# Mutating a minibinder against ATP synthase subunit delta

The target is the delta subunit of the F0F1 ATP synthase from Helicobacter pylori.

Target sequence: MQDLKVIANHYTKALKNHTKGDLALLEEIIMGLKNVAEAIKLHKLNRVLAYVSLKVKKEIVFEILEKITSTKACSVLKPVMEVVLKNNRLEMLELIIQDLSFDSKKTLEAT

Starting binder, 77 residues: HEEEEEEEEEESEEERLEAELAKLRTQLGLLIAIVRIIIKRAGLASPGGRKAIADLHEAIAEVMEEIEEVKRELAAA

In silico complex, binder last:
């Protein structure tokens, strides 16, 4: 049985490494994830996504990302969202957001 | 644009309502784009596609009603 929190932490570390200390990009990624998670929750899109194939799920989520995140944040977030969709684990978004938000406040130096 | 009201001591209801309207219009655009993807890829013959579109049409109708309510409140203010 896979521990979802451990998996989310690996993605958090990968995302932080991708920013390479660029706090503005990290904030864009955090806001992008929050906006995607909010849109999914507000319109019950997790139910909509459950009705369609993985290929269609990816097209929907990528369209959302392109519409509501910056080009740079979008390119970083797409691989993460693909994995989330493959595992049907939208809860990973909330865990990743929590991890990234705490690290942002405590500074990256606390690693 | 961003330099204007750095601190809003007296934020009007009109400004709050216009911000809400912009949010609702963004939500509407997202929902419509999702409907288009589902129709193109899953089609209307798919039971899952029909359920997804039905849920989305309900969400679209609700957002459109909210837009009209906000527009009405703006006109009354």
């Amino acid at each position: 049985m896979q521990d979802l929190k451990v998996i989310a932490n690996h993605y958090t570390k990968a995302l932080k490494n991708h920013t390479k200390g660029d706090l503005a990009l990290l904030e864009e990624i955090i806001m992008g994830l929050k906006n995607v998670a909010e849109a999914i929750k507000l319109h019950k899109l997790n139910r909509v996504l459950a009705y369609v194939s993985l290929k269609v799920k990816k097209e929907i989520v990528f369209e959302i990302l392109e519409k509501i995140t910056s080009t740079k944040a979008c390119s970083v977030l797409k691989p993460v969202m693909e994995v989330v969709l493959k595992n049907n684990r939208l809860e990973m978004l909330e865990l990743i957001i929590q991890d990234l938000s705490f690290d942002s406040k405590k500074t990256l130096e606390a690693t | 644009h961003e330099e204007e009201e750095e601190e809003e001591e007296e934020e009007s209801e009109e400004e709050r309502l216009e911000a809400e309207l912009a949010k609702l219009r963004t939500q509407l655009g997202l929902l419509i784009a999702i409907v288009r993807i589902i129709i193109k890829r899953a089609g209307l013959a798919s039971p899952g596609g029909r359920k997804a579109i039905a849920d989305l049409h309900e969400a679209i109708a609700e957002v459109m009603e909210e837009i009209e309510e906000v527009k009405r409140e703006l006109a009354a203010a």

The binder meets the target with two helices. On the first, L30, A33, I34, I37 and I38 cover a patch formed by target L45, E59, I60, E63, I64 and K67. At one end, binder Q27 and L31 rest against target H43; at the other, binder R41 touches target V56 and forms a salt bridge with E59. On the second helix, K51, A52 and L56 lie against target V48 and Y51, while binder D55 pairs with target R47.

All structures and outcomes here are computed, not measured. Each candidate is made from the best design so far and compared with it.

## E2T/I37R

Does E2T/I37R raise, lower or preserve binding?

It lowers predicted binding sharply. Binder I37, on the first helix, normally fits against target E59, I60 and E63, and the candidate has no reliable placement. Arginine might seem suited to the glutamates, but probably covers the nonpolar I60 poorly. Binder E2, in a loop, has no lasting contact to lose.

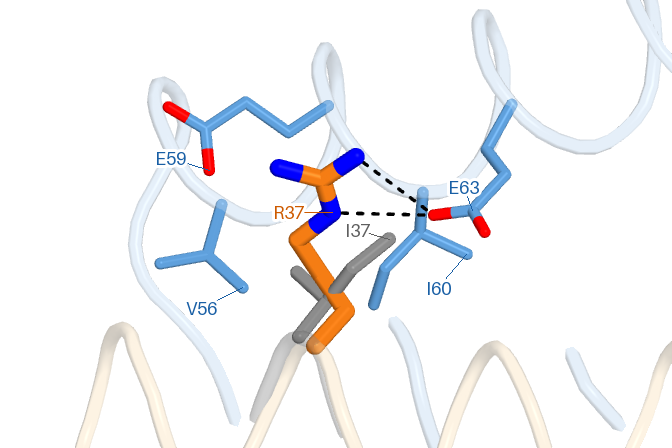
I37R near target V56, E59, I60 and E63, with the old side chain gray, the new one orange and target residues blue. These views use one predicted model apiece and draw its polar contacts as dashes; the description keeps to bonds found in a majority of the models.

## E6R/Q27Y

Does E6R/Q27Y affect binding?

It seems to: predicted binding improves, and both mutations are kept. Binder Q27 reaches only target H43, whereas tyrosine also lies against A39 and L42. Position 6 stays off the interface, so the ring's added nonpolar contact is the likelier cause, though neither mutation is tested alone.

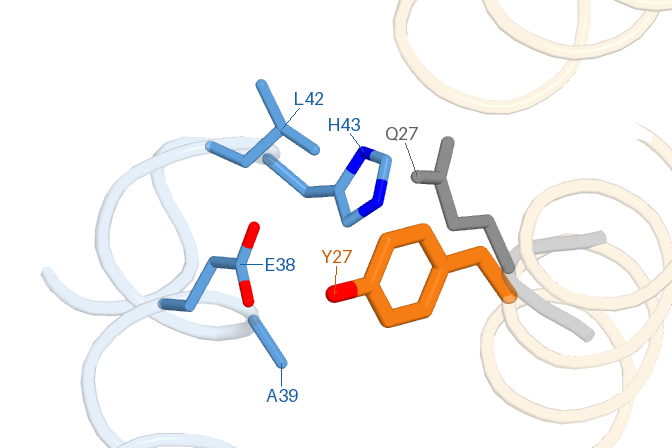
Q27Y beside target E38, A39, L42 and H43.

## L30K/A33D/A52E

Does L30K/A33D/A52E leave binding better or worse?

Far worse, by prediction. Beforehand, binder L30 touches target E63, I64 and K67, binder A33 touches target E63, and binder A52 meets target V48 and Y51. Afterwards, no dependable complex emerges. Lysine near target K67 and aspartate near target E63 could both be repelled, while glutamate brings charge to a largely nonpolar spot.

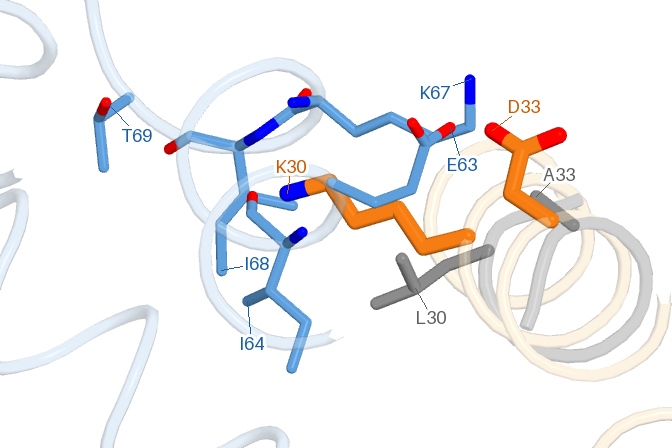
L30K/A33D overlaid on the earlier design's pose, with target E63, I64 and K67.

## Y27D/R41K/G48N

Consider Y27D/R41K/G48N. Does binding rise, fall or hold?

It is predicted to fall. Binder D27 hydrogen-bonds to target H43 but gives up A39 and L42, and the salt bridge from binder K23 to target E38 disappears. Binder K41 retains contact with target V56 and E59, and N48, on the second helix, settles against target Y51. The losses around position 27 plausibly outweigh the gains.

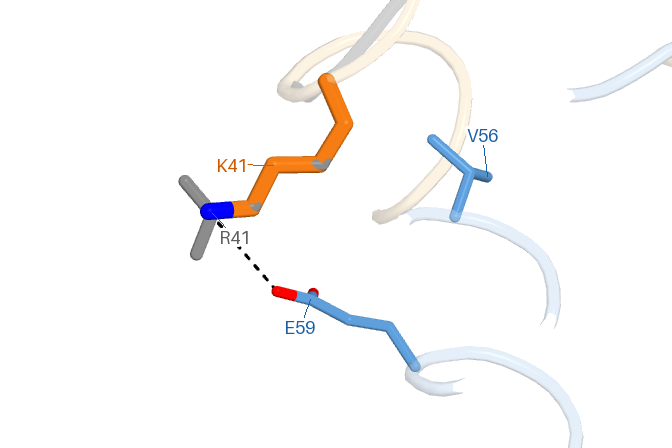
R41K with target V56 and E59.

## Y27R/A52E/V63R

Does Y27R/A52E/V63R make a difference?

It appears to: modelled binding is much weaker, and the binder cannot be placed with confidence. Charges replace the ring on target A39, L42 and H43, the alanine on target V48 and Y51, and a second-helix valine that grazes target H43. Any of these could contribute.

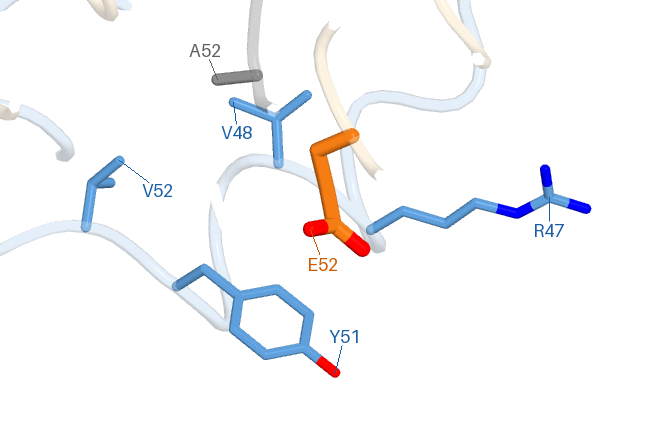
A52E among target R47, V48, Y51 and V52.

## I34V/R41K/G48Y

Is binding better or worse with I34V/R41K/G48Y?

Much worse in the prediction, with no trustworthy bound structure. Valine shortens binder I34, which reaches target L45 and I60. Tyrosine adds bulk where binder G48 only brushes target Y51, and lysine changes the partner of target V56 and E59. A cavity or crowding is plausible, but the effects cannot be separated.

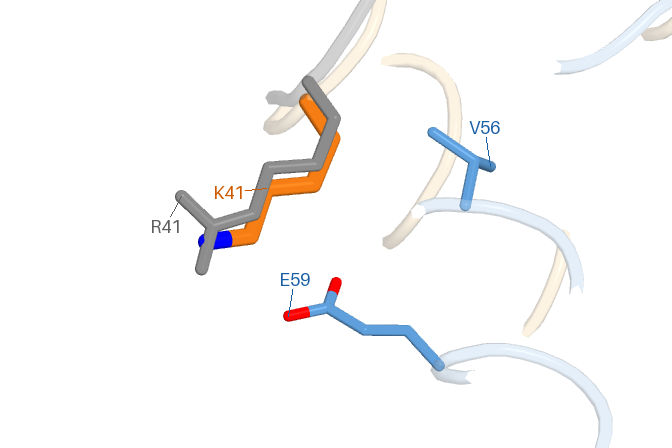
R41K beside target V56 and E59.

## E2T/E4Q/G29S

Does E2T/E4Q/G29S strengthen, weaken or preserve binding?

It strengthens predicted binding, and all three mutations carry forward. The contacts do not explain why: binder positions 2 and 4 make no lasting contact, and S29, on the first helix, only grazes target K67, as glycine does. Since E2T is tolerated here, I37R looks the likelier cause of the first candidate's decline.

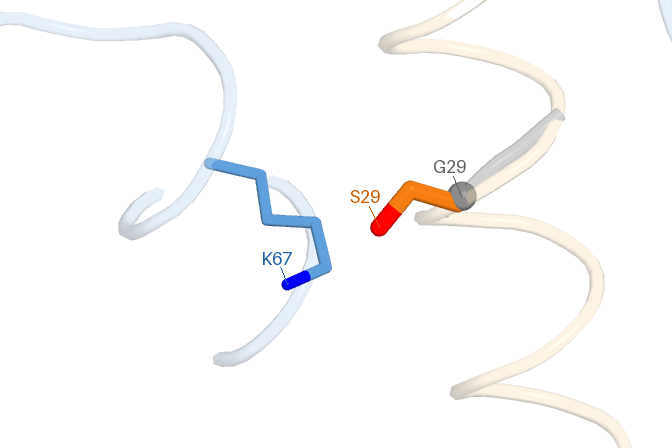
G29S near target K67.

## R41H/K51A

Does R41H/K51A alter binding?

It seems to: computed binding improves, making this the best design so far. Binder H41 stays on target V56, lies against K55 and hydrogen-bonds to E59, whose salt bridge passes to binder K40. Binder I38 gains target V52, and A51 still touches target Y51. A mostly neutral histidine may sit more comfortably than arginine beside target K55, though the gain belongs to the pair.

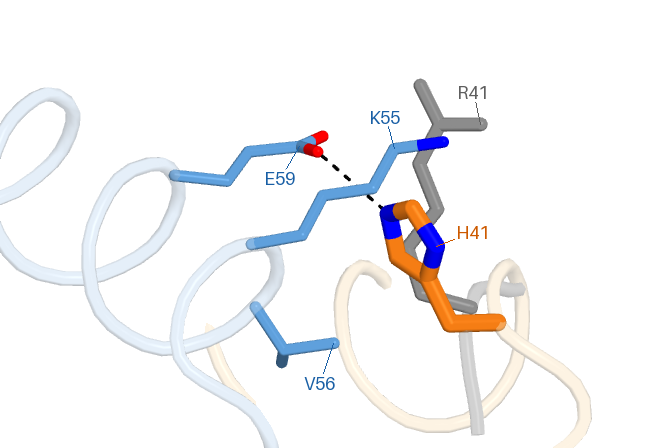
R41H with target K55, V56 and E59.

## I37R/E73A

Does I37R/E73A bind better or worse than the best design so far?

It is expected to bind far worse, and no convincing complex forms. Binder E73, on the second helix, is off the interface, so suspicion again falls on replacing the isoleucine that covers target E59, I60 and E63.

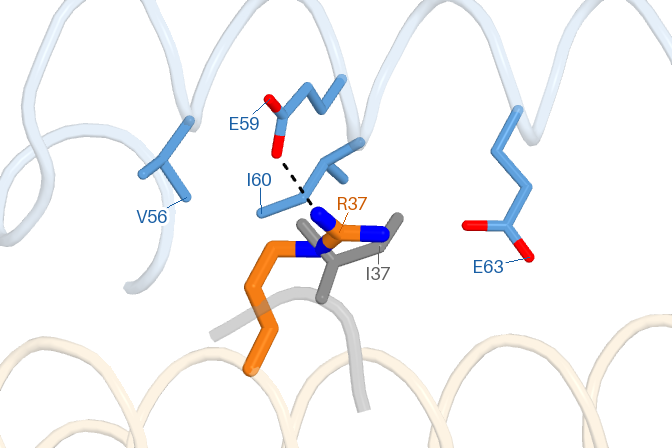
I37R beside target V56, E59, I60 and E63.

## I37R/D55E

Consider I37R/D55E. Does it raise, lower or preserve binding?

It lowers predicted binding greatly, leaving the binder's position uncertain. Besides removing I37 from the patch around target I60, it lengthens binder D55, the salt-bridge partner of target R47. With I37R present, little can be learned about that conservative swap.

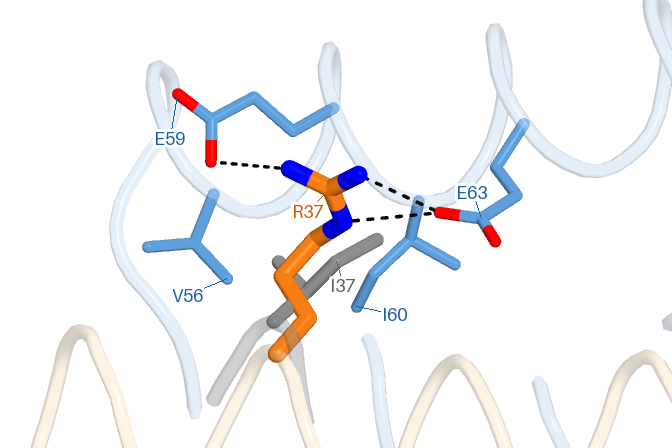
I37R with target V56, E59, I60 and E63.

## E3F/I37R

Does E3F/I37R affect binding?

Apparently so: modelled binding weakens severely, again without a reliable placement. Binder E3 has no steady contact with the target. The same result with different accompanying mutations strongly suggests that arginine cannot replace isoleucine over target I60, despite the acidic neighbours.

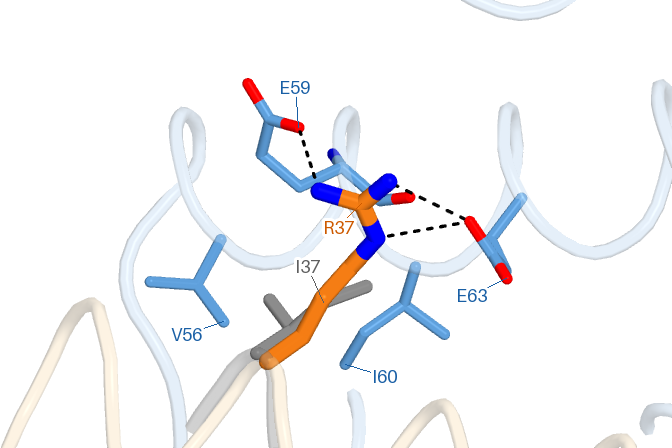
I37R among target V56, E59, I60 and E63.

## I37Y/A51M/L56A

Does I37Y/A51M/L56A leave binding better or worse?

Far worse, as computed, with no clear bound arrangement. Tyrosine may be too bulky for the space binder I37 fills among target E59, I60 and E63. However, L56A also trims a side chain resting on target V48, and A51M enlarges one beside target Y51, so the cause stays open.

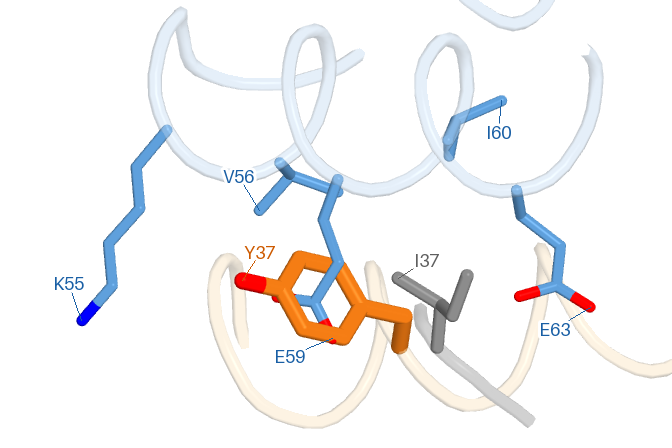
I37Y overlaid on the earlier design's pose, with target K55, V56, E59, I60 and E63.

## L30M/L31M/A52S

With L30M/L31M/A52S, does binding rise, fall or hold?

Predicted binding falls steeply. Binder M30 trades target E63 for A39, M31 stays on target H43, and S52 keeps target V48 but loses Y51. Elsewhere, binder I34 gains target I64, but binder Y27 leaves target L42 and binder I38 leaves target V52 and I60. Together, these mild substitutions seem to shift the fit along the interface.

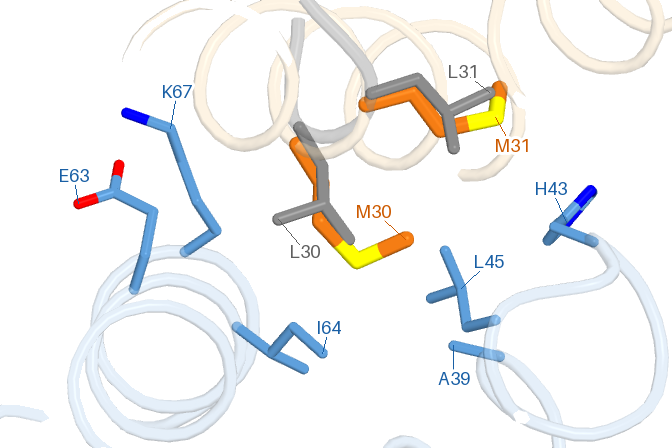
L30M/L31M with target A39, H43, L45, E63, I64 and K67.

## G48N/I67M

Does G48N/I67M change binding?

It doesn't appear to: predicted binding is about equal, and neither mutation is kept. Binder N48 rests against target Y51, which glycine only brushes, while binder position 67 stays clear of the target. An added contact need not bring a gain.

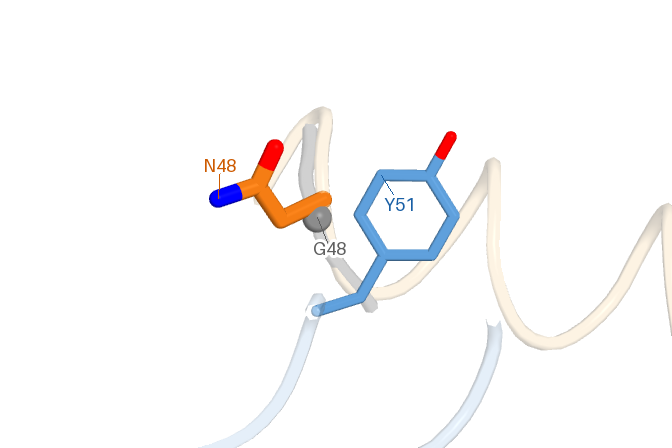
G48N beside target Y51.

## K40L/A52D

Is binding better or worse after K40L/A52D?

Much worse by prediction, and no dependable complex emerges. Leucine cannot form binder K40's salt bridge with target E59, and aspartate puts charge where binder A52 meets target V48 and Y51. The result echoes the A52E candidates, although each of those also carries other mutations.

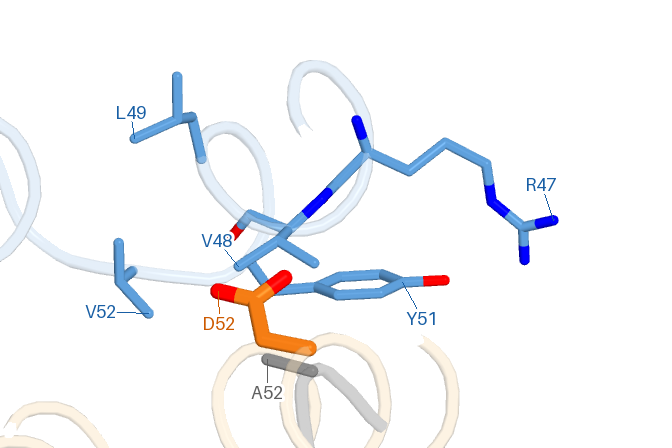
A52D overlaid on the earlier design's pose, with target R47, V48, Y51 and V52.

## G48N/A59Y

Does G48N/A59Y strengthen, weaken or preserve binding?

It weakens predicted binding. Binder N48 again meets target Y51, and Y59 lies against target H43 and K44, where alanine only skims H43. Meanwhile, binder A52 loses target V48. Because G48N looks harmless alongside I67M, the tyrosine may be nudging the second helix out of place.

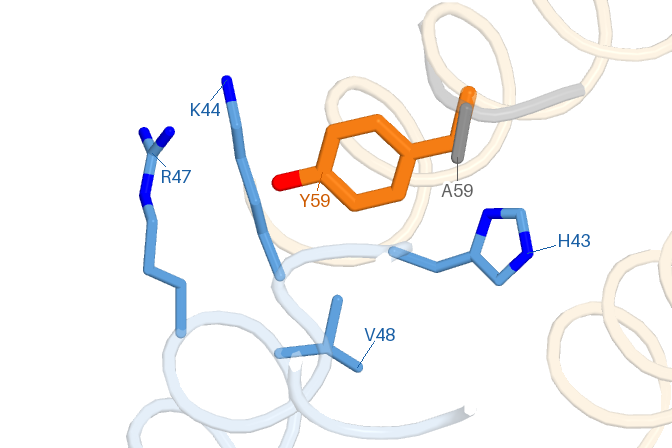
A59Y near target H43, K44, R47 and V48.

## Y27Q/S29G/A51K

Does Y27Q/S29G/A51K, which restores three starting residues, affect binding?

It seems to: computed binding is far weaker. Binder Q27 keeps target H43 but loses A39 and L42. Binder G29 still grazes target K67, and K51 still touches target Y51. Losing the ring is the most visible explanation, though the other reversals may contribute.

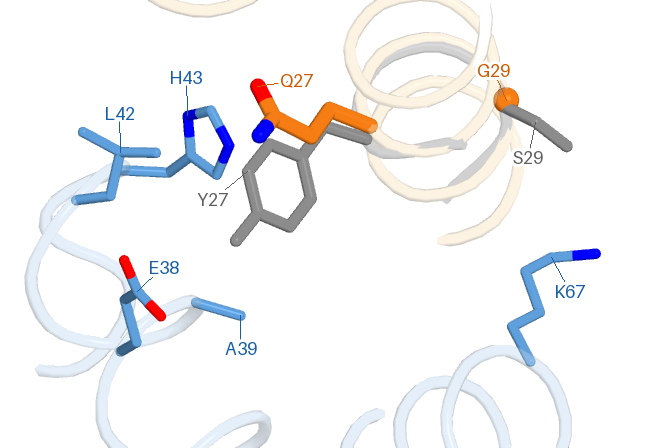
Y27Q/S29G with target E38, A39, L42, H43 and K67.

## E2T/E4Q/E6R/Q27Y/G29S/R41H/K51A

The best design overall carries these seven mutations. It has a confidently modelled interface and is predicted to bind far better than the starting design.

Final sequence: HTEQEREEEEESEEERLEAELAKLRTYLSLLIAIVRIIIKHAGLASPGGRAAIADLHEAIAEVMEEIEEVKRELAAA

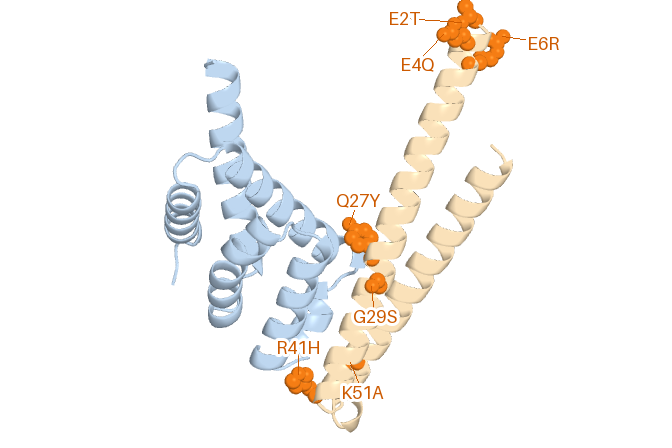
The final complex, with the target pale blue, the binder pale orange and side chains that differ from the start as orange spheres.

## What does this target want from a binder?

The predictions favor a nonpolar ridge of binder L30, I34, I37 and I38 over target L45, V52, I60 and I64, with a small A33 alongside. At one end, they favor tyrosine at binder position 27, spanning target A39, L42 and H43, with binder L31 also on H43. At the other, the best design engages target E59 through binder K40 and H41.

On the second helix, the favored arrangement has small A51 and A52 and nonpolar L56 covering target V48 and Y51. Salt bridges flank these contacts, from binder K23 to target E38 and from binder D55 to target R47.

The predictions argue most consistently against arginine at binder position 37. More tentatively, since the mutations come in groups, they disfavor tyrosine at 37 or 59, acidic or polar residues at 52, losing the ring at 27, and charging or reshaping the nonpolar ridge.